Interviewer: What surface does the binder cover on this target, a glycosyltransferase family 92 protein from Endopterygota?

Designer: A patch of loops and strands with a stretch of helix. Structures and binding changes here are computer predictions, with no laboratory measurement behind them.

Interviewer: The target sequence is: MYEYKYIALLDIDEVIMPLEGTTWKGLMDKVLPKALKINKEERASYNVRNVYFLDDLLHNHGWFKEIPKYMHMLQHVYRAKNFTKPGQYVKCFHNTEKVLTLHNHFPLSCLGSGCTSYPIETSDAQLHHYRADCVKTLKKSCEEYRKTSVMDTTIWKFKQPLVGRVTATLRTLGYFANQEKDNKR

The starting minibinder, 63 residues long, is: LSEDAVYALEILAEIDFKSEAVPSDSGDEDDYTIKVYVDPGADDKPVRNLFKNLGLKNAIIIR

Folding the sequences together gives this model.
């Protein structure tokens, strides 16, 4: 009884970030024709490459003063230069007409001839993954991720609506008198 | 053992397929074979999909 054709299963510390525009619908309107041209048929899943925004990278670069202290995620704008390898820790848009069961990173079972996939180009979308540290299986790669970083302010396209909504909510709840001291940056 | 192999084995265990990574004689961390043991008659499509999604070149299914 699903009215949506595509779904994503995300952890709370992840954002599927379209590089152009602001919506997942707009992203998929761009991606689906590309995948159809290459694969000649719809895929069961469309995966998004993972890139880490590690806490060490944030700590090393200081705080942007124009961003309110309580908008912590908007300060996480330094990420590893390199994405994890293709297929590692990706998240997907799943075709609900084809996918029957899911693993966190892949469909496990699908209708028809199998769980087909399309890797979304990192120029179209990226999985922005905010963590204190890498997962245990990537300890060696994490040394490299910490050494080579880039500034990526793509999330700032959401800055004004997010700041406005959060600020209004916090004022209604009365948090500002006590919160400013805890938002050191 | 390479991070690719560790990740693949982790996923295979999570989807209930017995597996192991067998390194080559070369001592190169990236020179290994992933062996996945699948009961006769069991569906191996989840394993084949995983190999393709991860781009594993040296992976085999053993029945």
């Amino acid at each position: 009884m699903y009215e949506y054709k595509y779904i994503a299963l995300l952890d709370i510390d992840e954002v599927i970030m379209p590089l152009e525009g602001t919506t997942w619908k707009g992203l998929m309107d761009k991606v689906l024709p590309k995948a159809l041209k290459i694969n000649k048929e719809e895929r069961a899943s469309y995966n998004v490459r993972n890139v880490y925004f590690l806490d060490d990278l944030l700590h090393n670069h200081g705080w942007f003063k124009e961003i309110p202290k309580y908008m912590h995620m908007l300060q996480h704008v330094y990420r590893a230069k390199n994405f994890t390898k293709p297929g590692q820790y990706v998240k997907c848009f799943h075709n609900t007409e084809k996918v029957l069961t899911l693993h966190n990173h892949f469909p496990l079972s699908c209708l028809g001839s199998g769980c087909t996939s399309y890797p979304i180009e990192t120029s179209d979308a990226q999985l922005h993954h905010y963590r204190a540290d890498c997962v245990k299986t990537l300890k060696k790669s994490c040394e490299e991720y910490r050494k080579t970083s880039v500034m990526d302010t793509t999330i700032w396209k959401f800055k004004q609506p997010l700041v406005g909504r959060v600020t209004a909510t916090l004022r209604t709840l009365g948090y500002f008198a006590n919160q400013e001291k805890d938002n050191k940056r | 053992l390479s991070e690719d192999a560790v990740y693949a084995l982790e996923i295979l265990a999570e989807i209930d397929f017995k597996s192991e990574a067998v390194p080559s004689d070369s001592g190169d961390e990236d020179d290994y074979t992933i062996k996945v043991y699948v009961d006769p008659g069991a569906d191996d499509k989840p394993v084949r999909n995983l190999f393709k999604n991860l781009g594993l070149k040296n992976a085999i299914i053993i029945r």

Higher residue numbers therefore belong to the target. Is predicted binding enhanced by Glu3Asp, in the binder's first helix?

Designer: No, essentially unaltered. The acid is shorter, but neither this candidate nor the start has a reliable pose. The start remains the parent sequence, our running best.

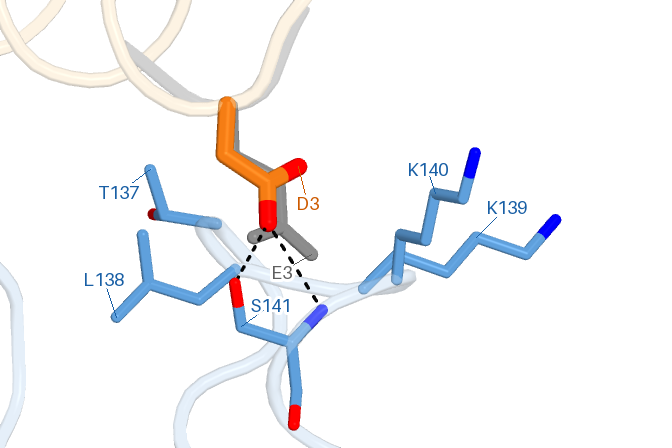
Glu3Asp near target Thr137 to Ser141, with the old side chain gray, the new one orange and target residues blue. Each close-up shows one of several predicted models, with close polar atoms joined by dashes; the description keeps to bonds found in a majority of the models.

Interviewer: What verdict would you give Glu3Phe with Leu50Ala, in the second helix?

Designer: Unfavourable; predicted binding goes down. An acid turns aromatic and a hydrophobic side chain shrinks, but with placement still uncertain, contacts cannot explain the decline.

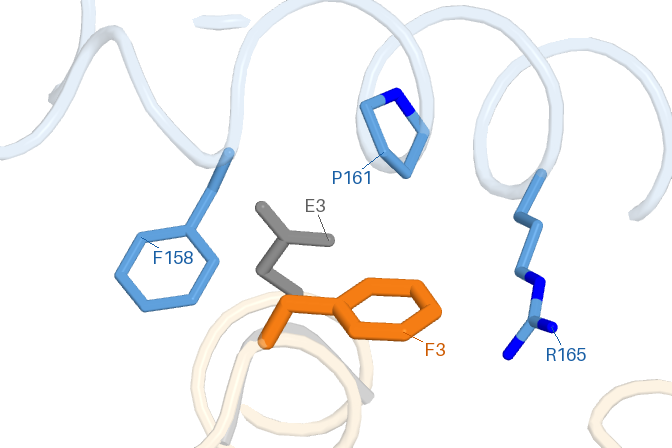
Glu3Phe with target Phe158, Pro161 and Arg165, the old binder laid onto the new pose.

Interviewer: Is the effect of Val6Ala, in the first helix, on predicted affinity positive, negative or null?

Designer: Positive. The binder now has a credible pose, with Ala6 just grazing the target's Thr137. Alanine suits helices, and its small size may let this one sit closer. Val6Ala enters the parent sequence.

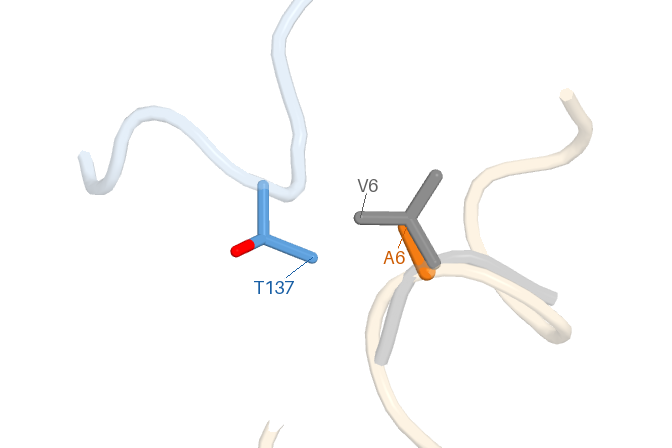
Val6Ala beside target Thr137.

Interviewer: Do Glu29Asp, in a loop, and Leu50Ala enhance modelled binding?

Designer: No, it is essentially unaltered. The shorter Asp29 loses the salt bridge to target Lys140, and binder Asn53 loses its hydrogen bond to Ser117. Ala50 rests against Phe106 as leucine does. Those losses seem tolerable, but neither replacement is kept.

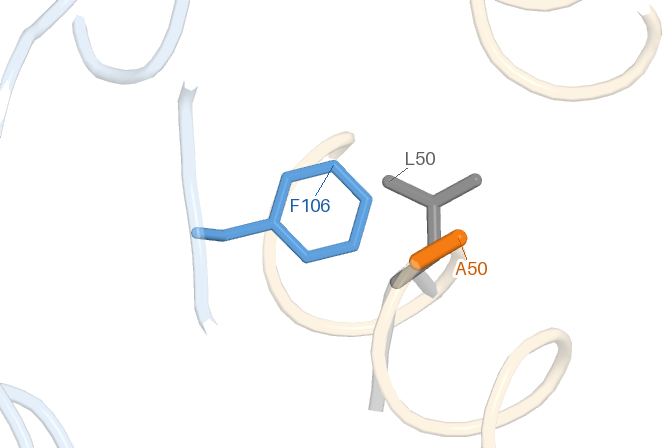
Leu50Ala beside target Phe106.

Interviewer: Your verdict on Ile11Tyr, in the first helix?

Designer: Unfavourable; computed binding falls. Isoleucine packs against target His103, and tyrosine reaches His105 and Phe106 too. However, binder Asn49 loses its hydrogen bond to the Leu108 backbone, so the ring may be nudging the second helix aside.

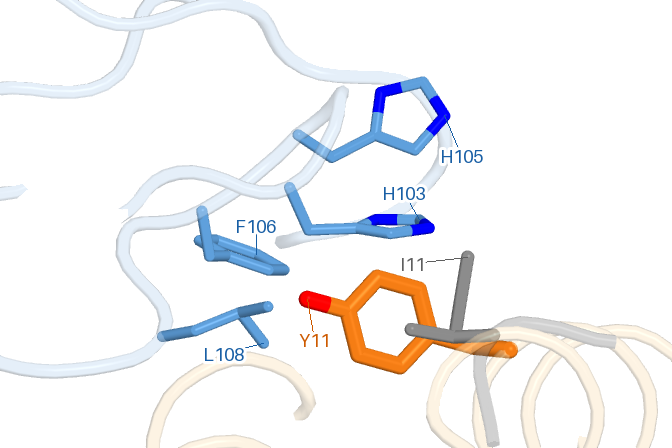
Ile11Tyr with target His103, His105, Phe106 and Leu108.

Interviewer: What is the predicted effect on affinity of Tyr7Trp, in the first helix, with Glu29Ala?

Designer: Negative, and the pose becomes uncertain. Tyr7 lies against target Gln88 and Tyr89 and hydrogen-bonds to the backbone of Gly87 and Tyr89. Tryptophan is bulkier and lacks the hydroxyl, which may matter, but Ala29 also removes the charge facing Lys140, so the causes are entangled.

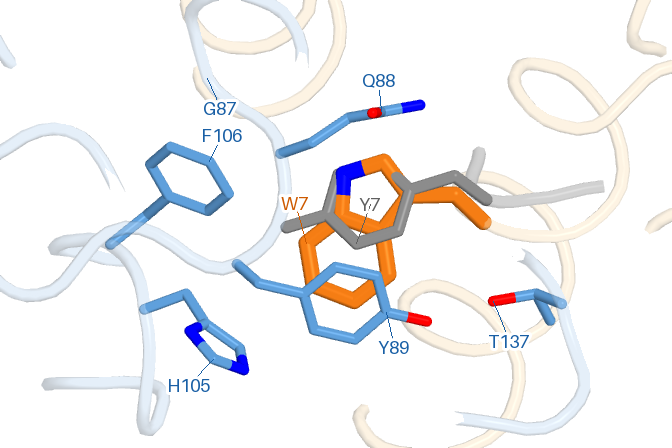
Tyr7Trp with target Gly87, Gln88 and Tyr89.

Interviewer: Does Glu3Tyr enhance predicted binding?

Designer: No, it is greatly diminished. In the parent sequence, Glu3 packs against target Leu138 and Lys140 and hydrogen-bonds to the Lys140 and Ser141 backbone and to Ser141 itself. A carboxylate suits backbone amides at the start of a helix. A neutral ring presumably cannot substitute, and no dependable pose remains.

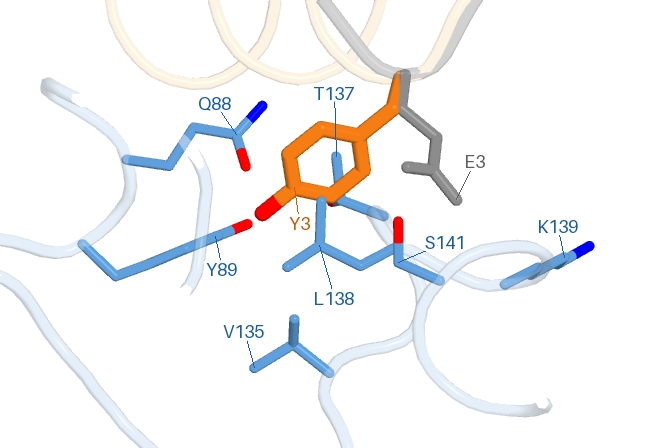
Glu3Tyr near target Leu138, Lys139 and Ser141, the variant laid onto the earlier pose.

Interviewer: How do you judge Glu10Arg, in the first helix, with Glu29Gln?

Designer: Very unfavourable; modelled binding drops sharply and the placement is unreliable. Glu10 hydrogen-bonds to target Tyr89 and Thr137, and arginine substitutes a long, positive donor for that acceptor. Gln29 also gives up the salt bridge, so neither replacement is isolated.

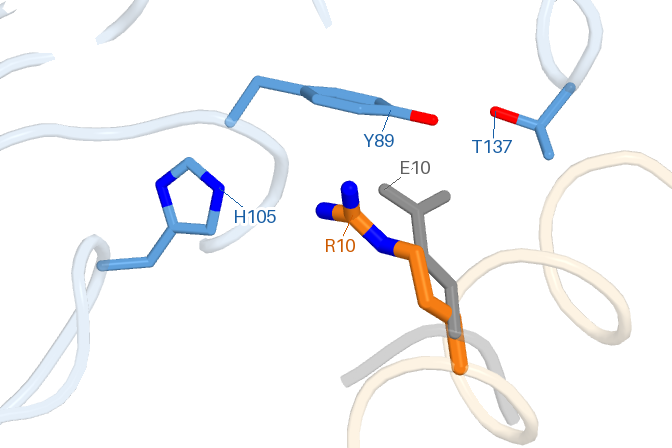
Glu10Arg with target Tyr89, His105 and Thr137.

Interviewer: And the effect of Glu3Asp with Asn49His, in the second helix?

Designer: Positive for predicted affinity. Asp3 keeps glutamate's contacts and adds a hydrogen bond to the target's Lys139 backbone. His49 still packs against Cys115 but gives up asparagine's bonds to the Leu108 and Cys115 backbone. Binder Asp4 now packs against Lys85, and Glu10 against Thr137.

The shorter acid may draw the helix in, but its solo test had no reliable pose, so credit stays with the pair. Both join the parent sequence.

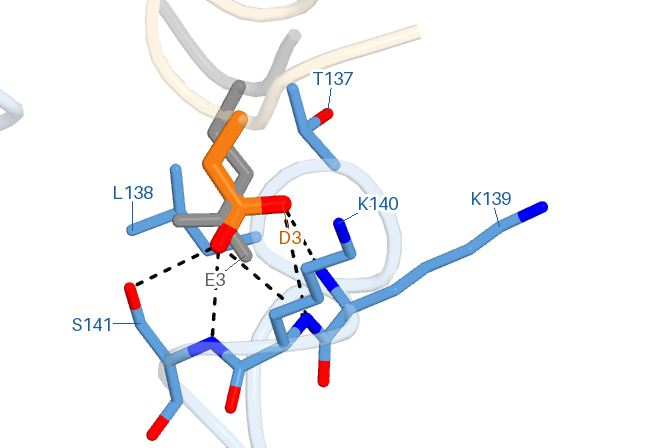
Glu3Asp with target Thr137 to Ser141.

Interviewer: Is computed binding enhanced by Glu10Leu?

Designer: No, it is much diminished, with no convincing pose. Leucine might pack against target Thr137, but its side chain cannot hydrogen-bond to Thr137 or Tyr89. This lone replacement suggests that glutamate's polar tip matters.

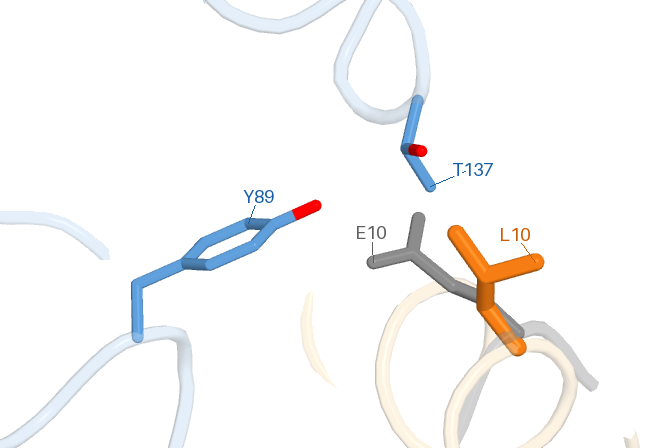
Glu10Leu with target Tyr89 and Thr137, the variant laid onto the earlier pose.

Interviewer: What is your verdict on Asp3Ser with Leu54Ile, in the second helix?

Designer: Unfavourable; predicted binding declines. Ser3 leaves the target's Leu138 to Ser141 stretch and hydrogen-bonds to Lys85, while Ile54 retains leucine's contact with Gly87. Binder Asp4 stops packing against Lys85, and Tyr7 loses its bond to Gly87. Asn53 trades Ser117 for the Gly87 backbone and Phe106. Losing the acid plausibly shifts the binder, though Ile54 may contribute.

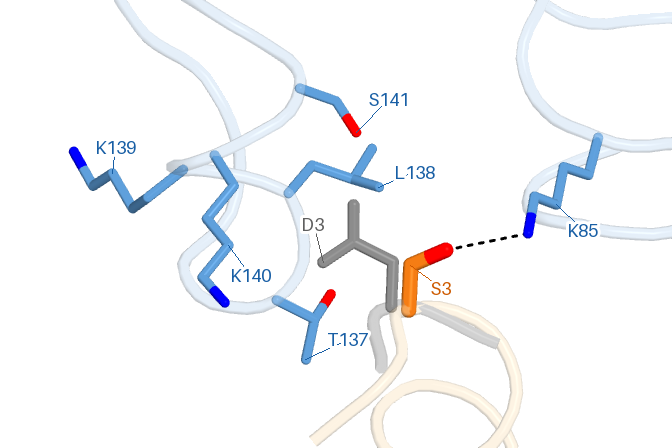
Asp3Ser with target Lys85 and Thr137 to Ser141.

Interviewer: Which way do Ile11Pro and Glu29Lys move expected affinity?

Designer: Strongly negative, leaving the pose in doubt. Ile11 packs against target His103 and Phe106, and proline probably distorts its helix. Lys29 brings like charge toward Lys140. Either could be responsible.

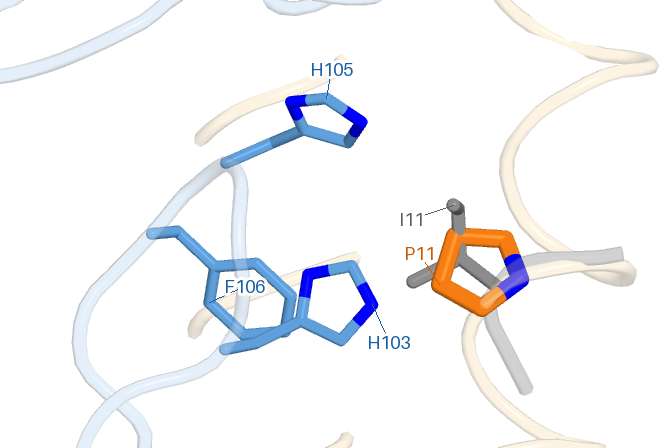
Ile11Pro with target His103, His105 and Phe106, the variant laid onto the earlier pose.

Interviewer: Do Glu10Trp and Glu29Arg enhance predicted binding?

Designer: No, it is heavily diminished, without a trustworthy pose. A bulky ring replaces the acid that bonds to target Tyr89 and Thr137, and the charge facing Lys140 is reversed. That fits the other losses at position 10, though both replacements may count.

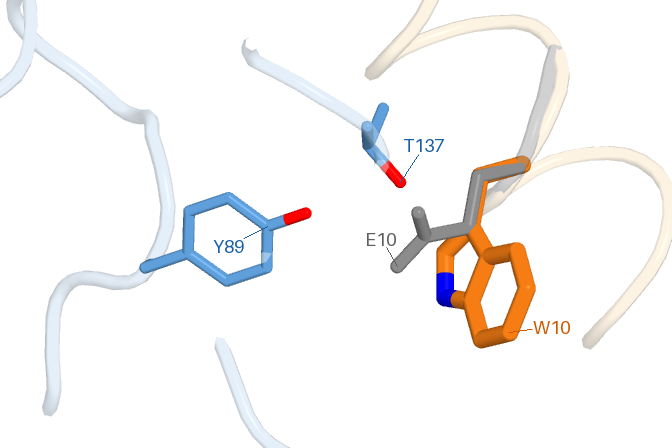
Glu10Trp with target Tyr89 and Thr137, the variant laid onto the earlier pose.

Interviewer: What verdict does Ala6Lys get?

Designer: Very unfavourable; modelled binding falls steeply. Like alanine, lysine only brushes target Thr137. Elsewhere, binder Asp3 loses its bond to the Lys139 backbone, Glu10 its packing against Thr137, and Pro46 its contact with Leu108. With valine also inferior to alanine, I infer that bulk here disturbs the fit.

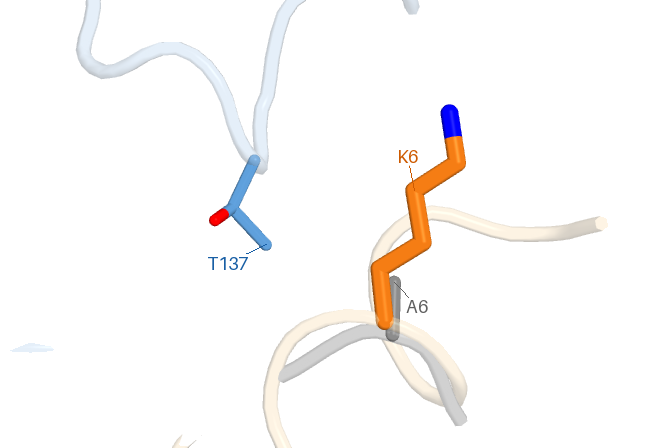
Ala6Lys beside target Thr137.

Interviewer: Is the predicted effect of Asn53Ile, in the second helix, positive, negative or null?

Designer: Positive. Asparagine hydrogen-bonds to target Ser117, whereas isoleucine packs against Ser117 and Phe106. Binder Lys45 gains contact with Ser113 and Gly114, and His49 with Pro107. A hydrophobic neighbour for Phe106 seems to seat this helix better, and the replacement is kept.

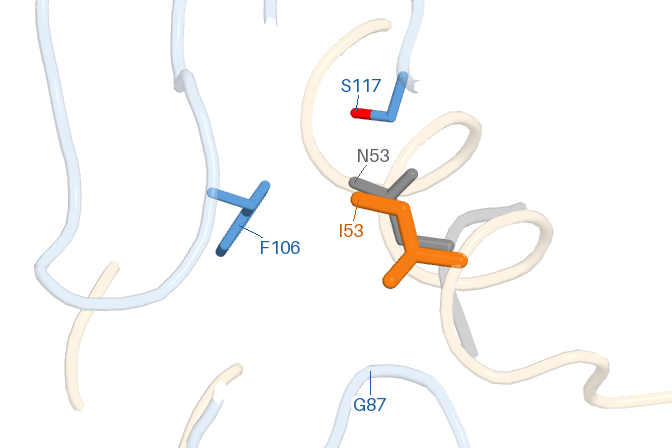
Asn53Ile with target Gly87, Phe106 and Ser117.

Interviewer: Which design is best overall?

Designer: The one carrying Glu3Asp, Val6Ala, Asn49His and Asn53Ile. It has a confidently modelled interface and is predicted to bind far better than the start.

Its sequence is: LSDDAAYALEILAEIDFKSEAVPSDSGDEDDYTIKVYVDPGADDKPVRHLFKILGLKNAIIIR

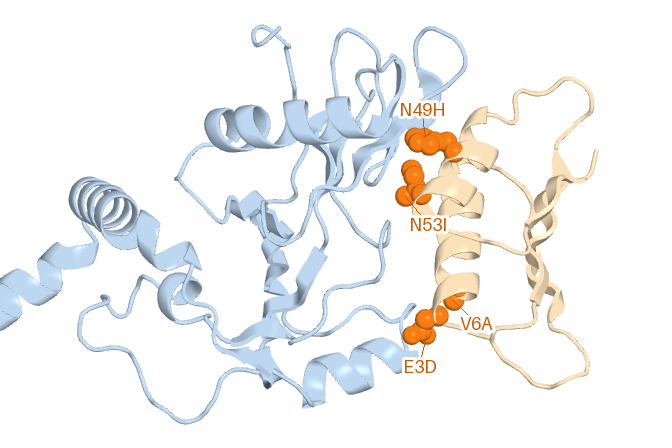
The whole final complex, target pale blue and binder pale orange, with side chains that differ from the start as orange spheres.

Interviewer: What does this target want from a binder?

Designer: On the first helix, the predictions favour an acid at 3 for the target's Lys139 to Ser141 backbone, a small residue at 6, and glutamate at 10 for Tyr89 and Thr137. They also support keeping Tyr7 against the Gly87 to Tyr89 loop.

Around target Phe106 they favour aliphatic side chains, especially isoleucine at 11 and 53. Binder Ile15 and Leu50 also pack there, and His49 lies against Pro107, Cys115 and Thr116 while bonding to Ser117. Asp4 pairs with Lys85 and Glu14 bonds to His103, though neither is varied. The Glu29 salt bridge looks dispensable, at least when an acid remains.

The predictions argue against rings at 3, bulk at 6, losing the acid at 10, and tyrosine or probably proline at 11.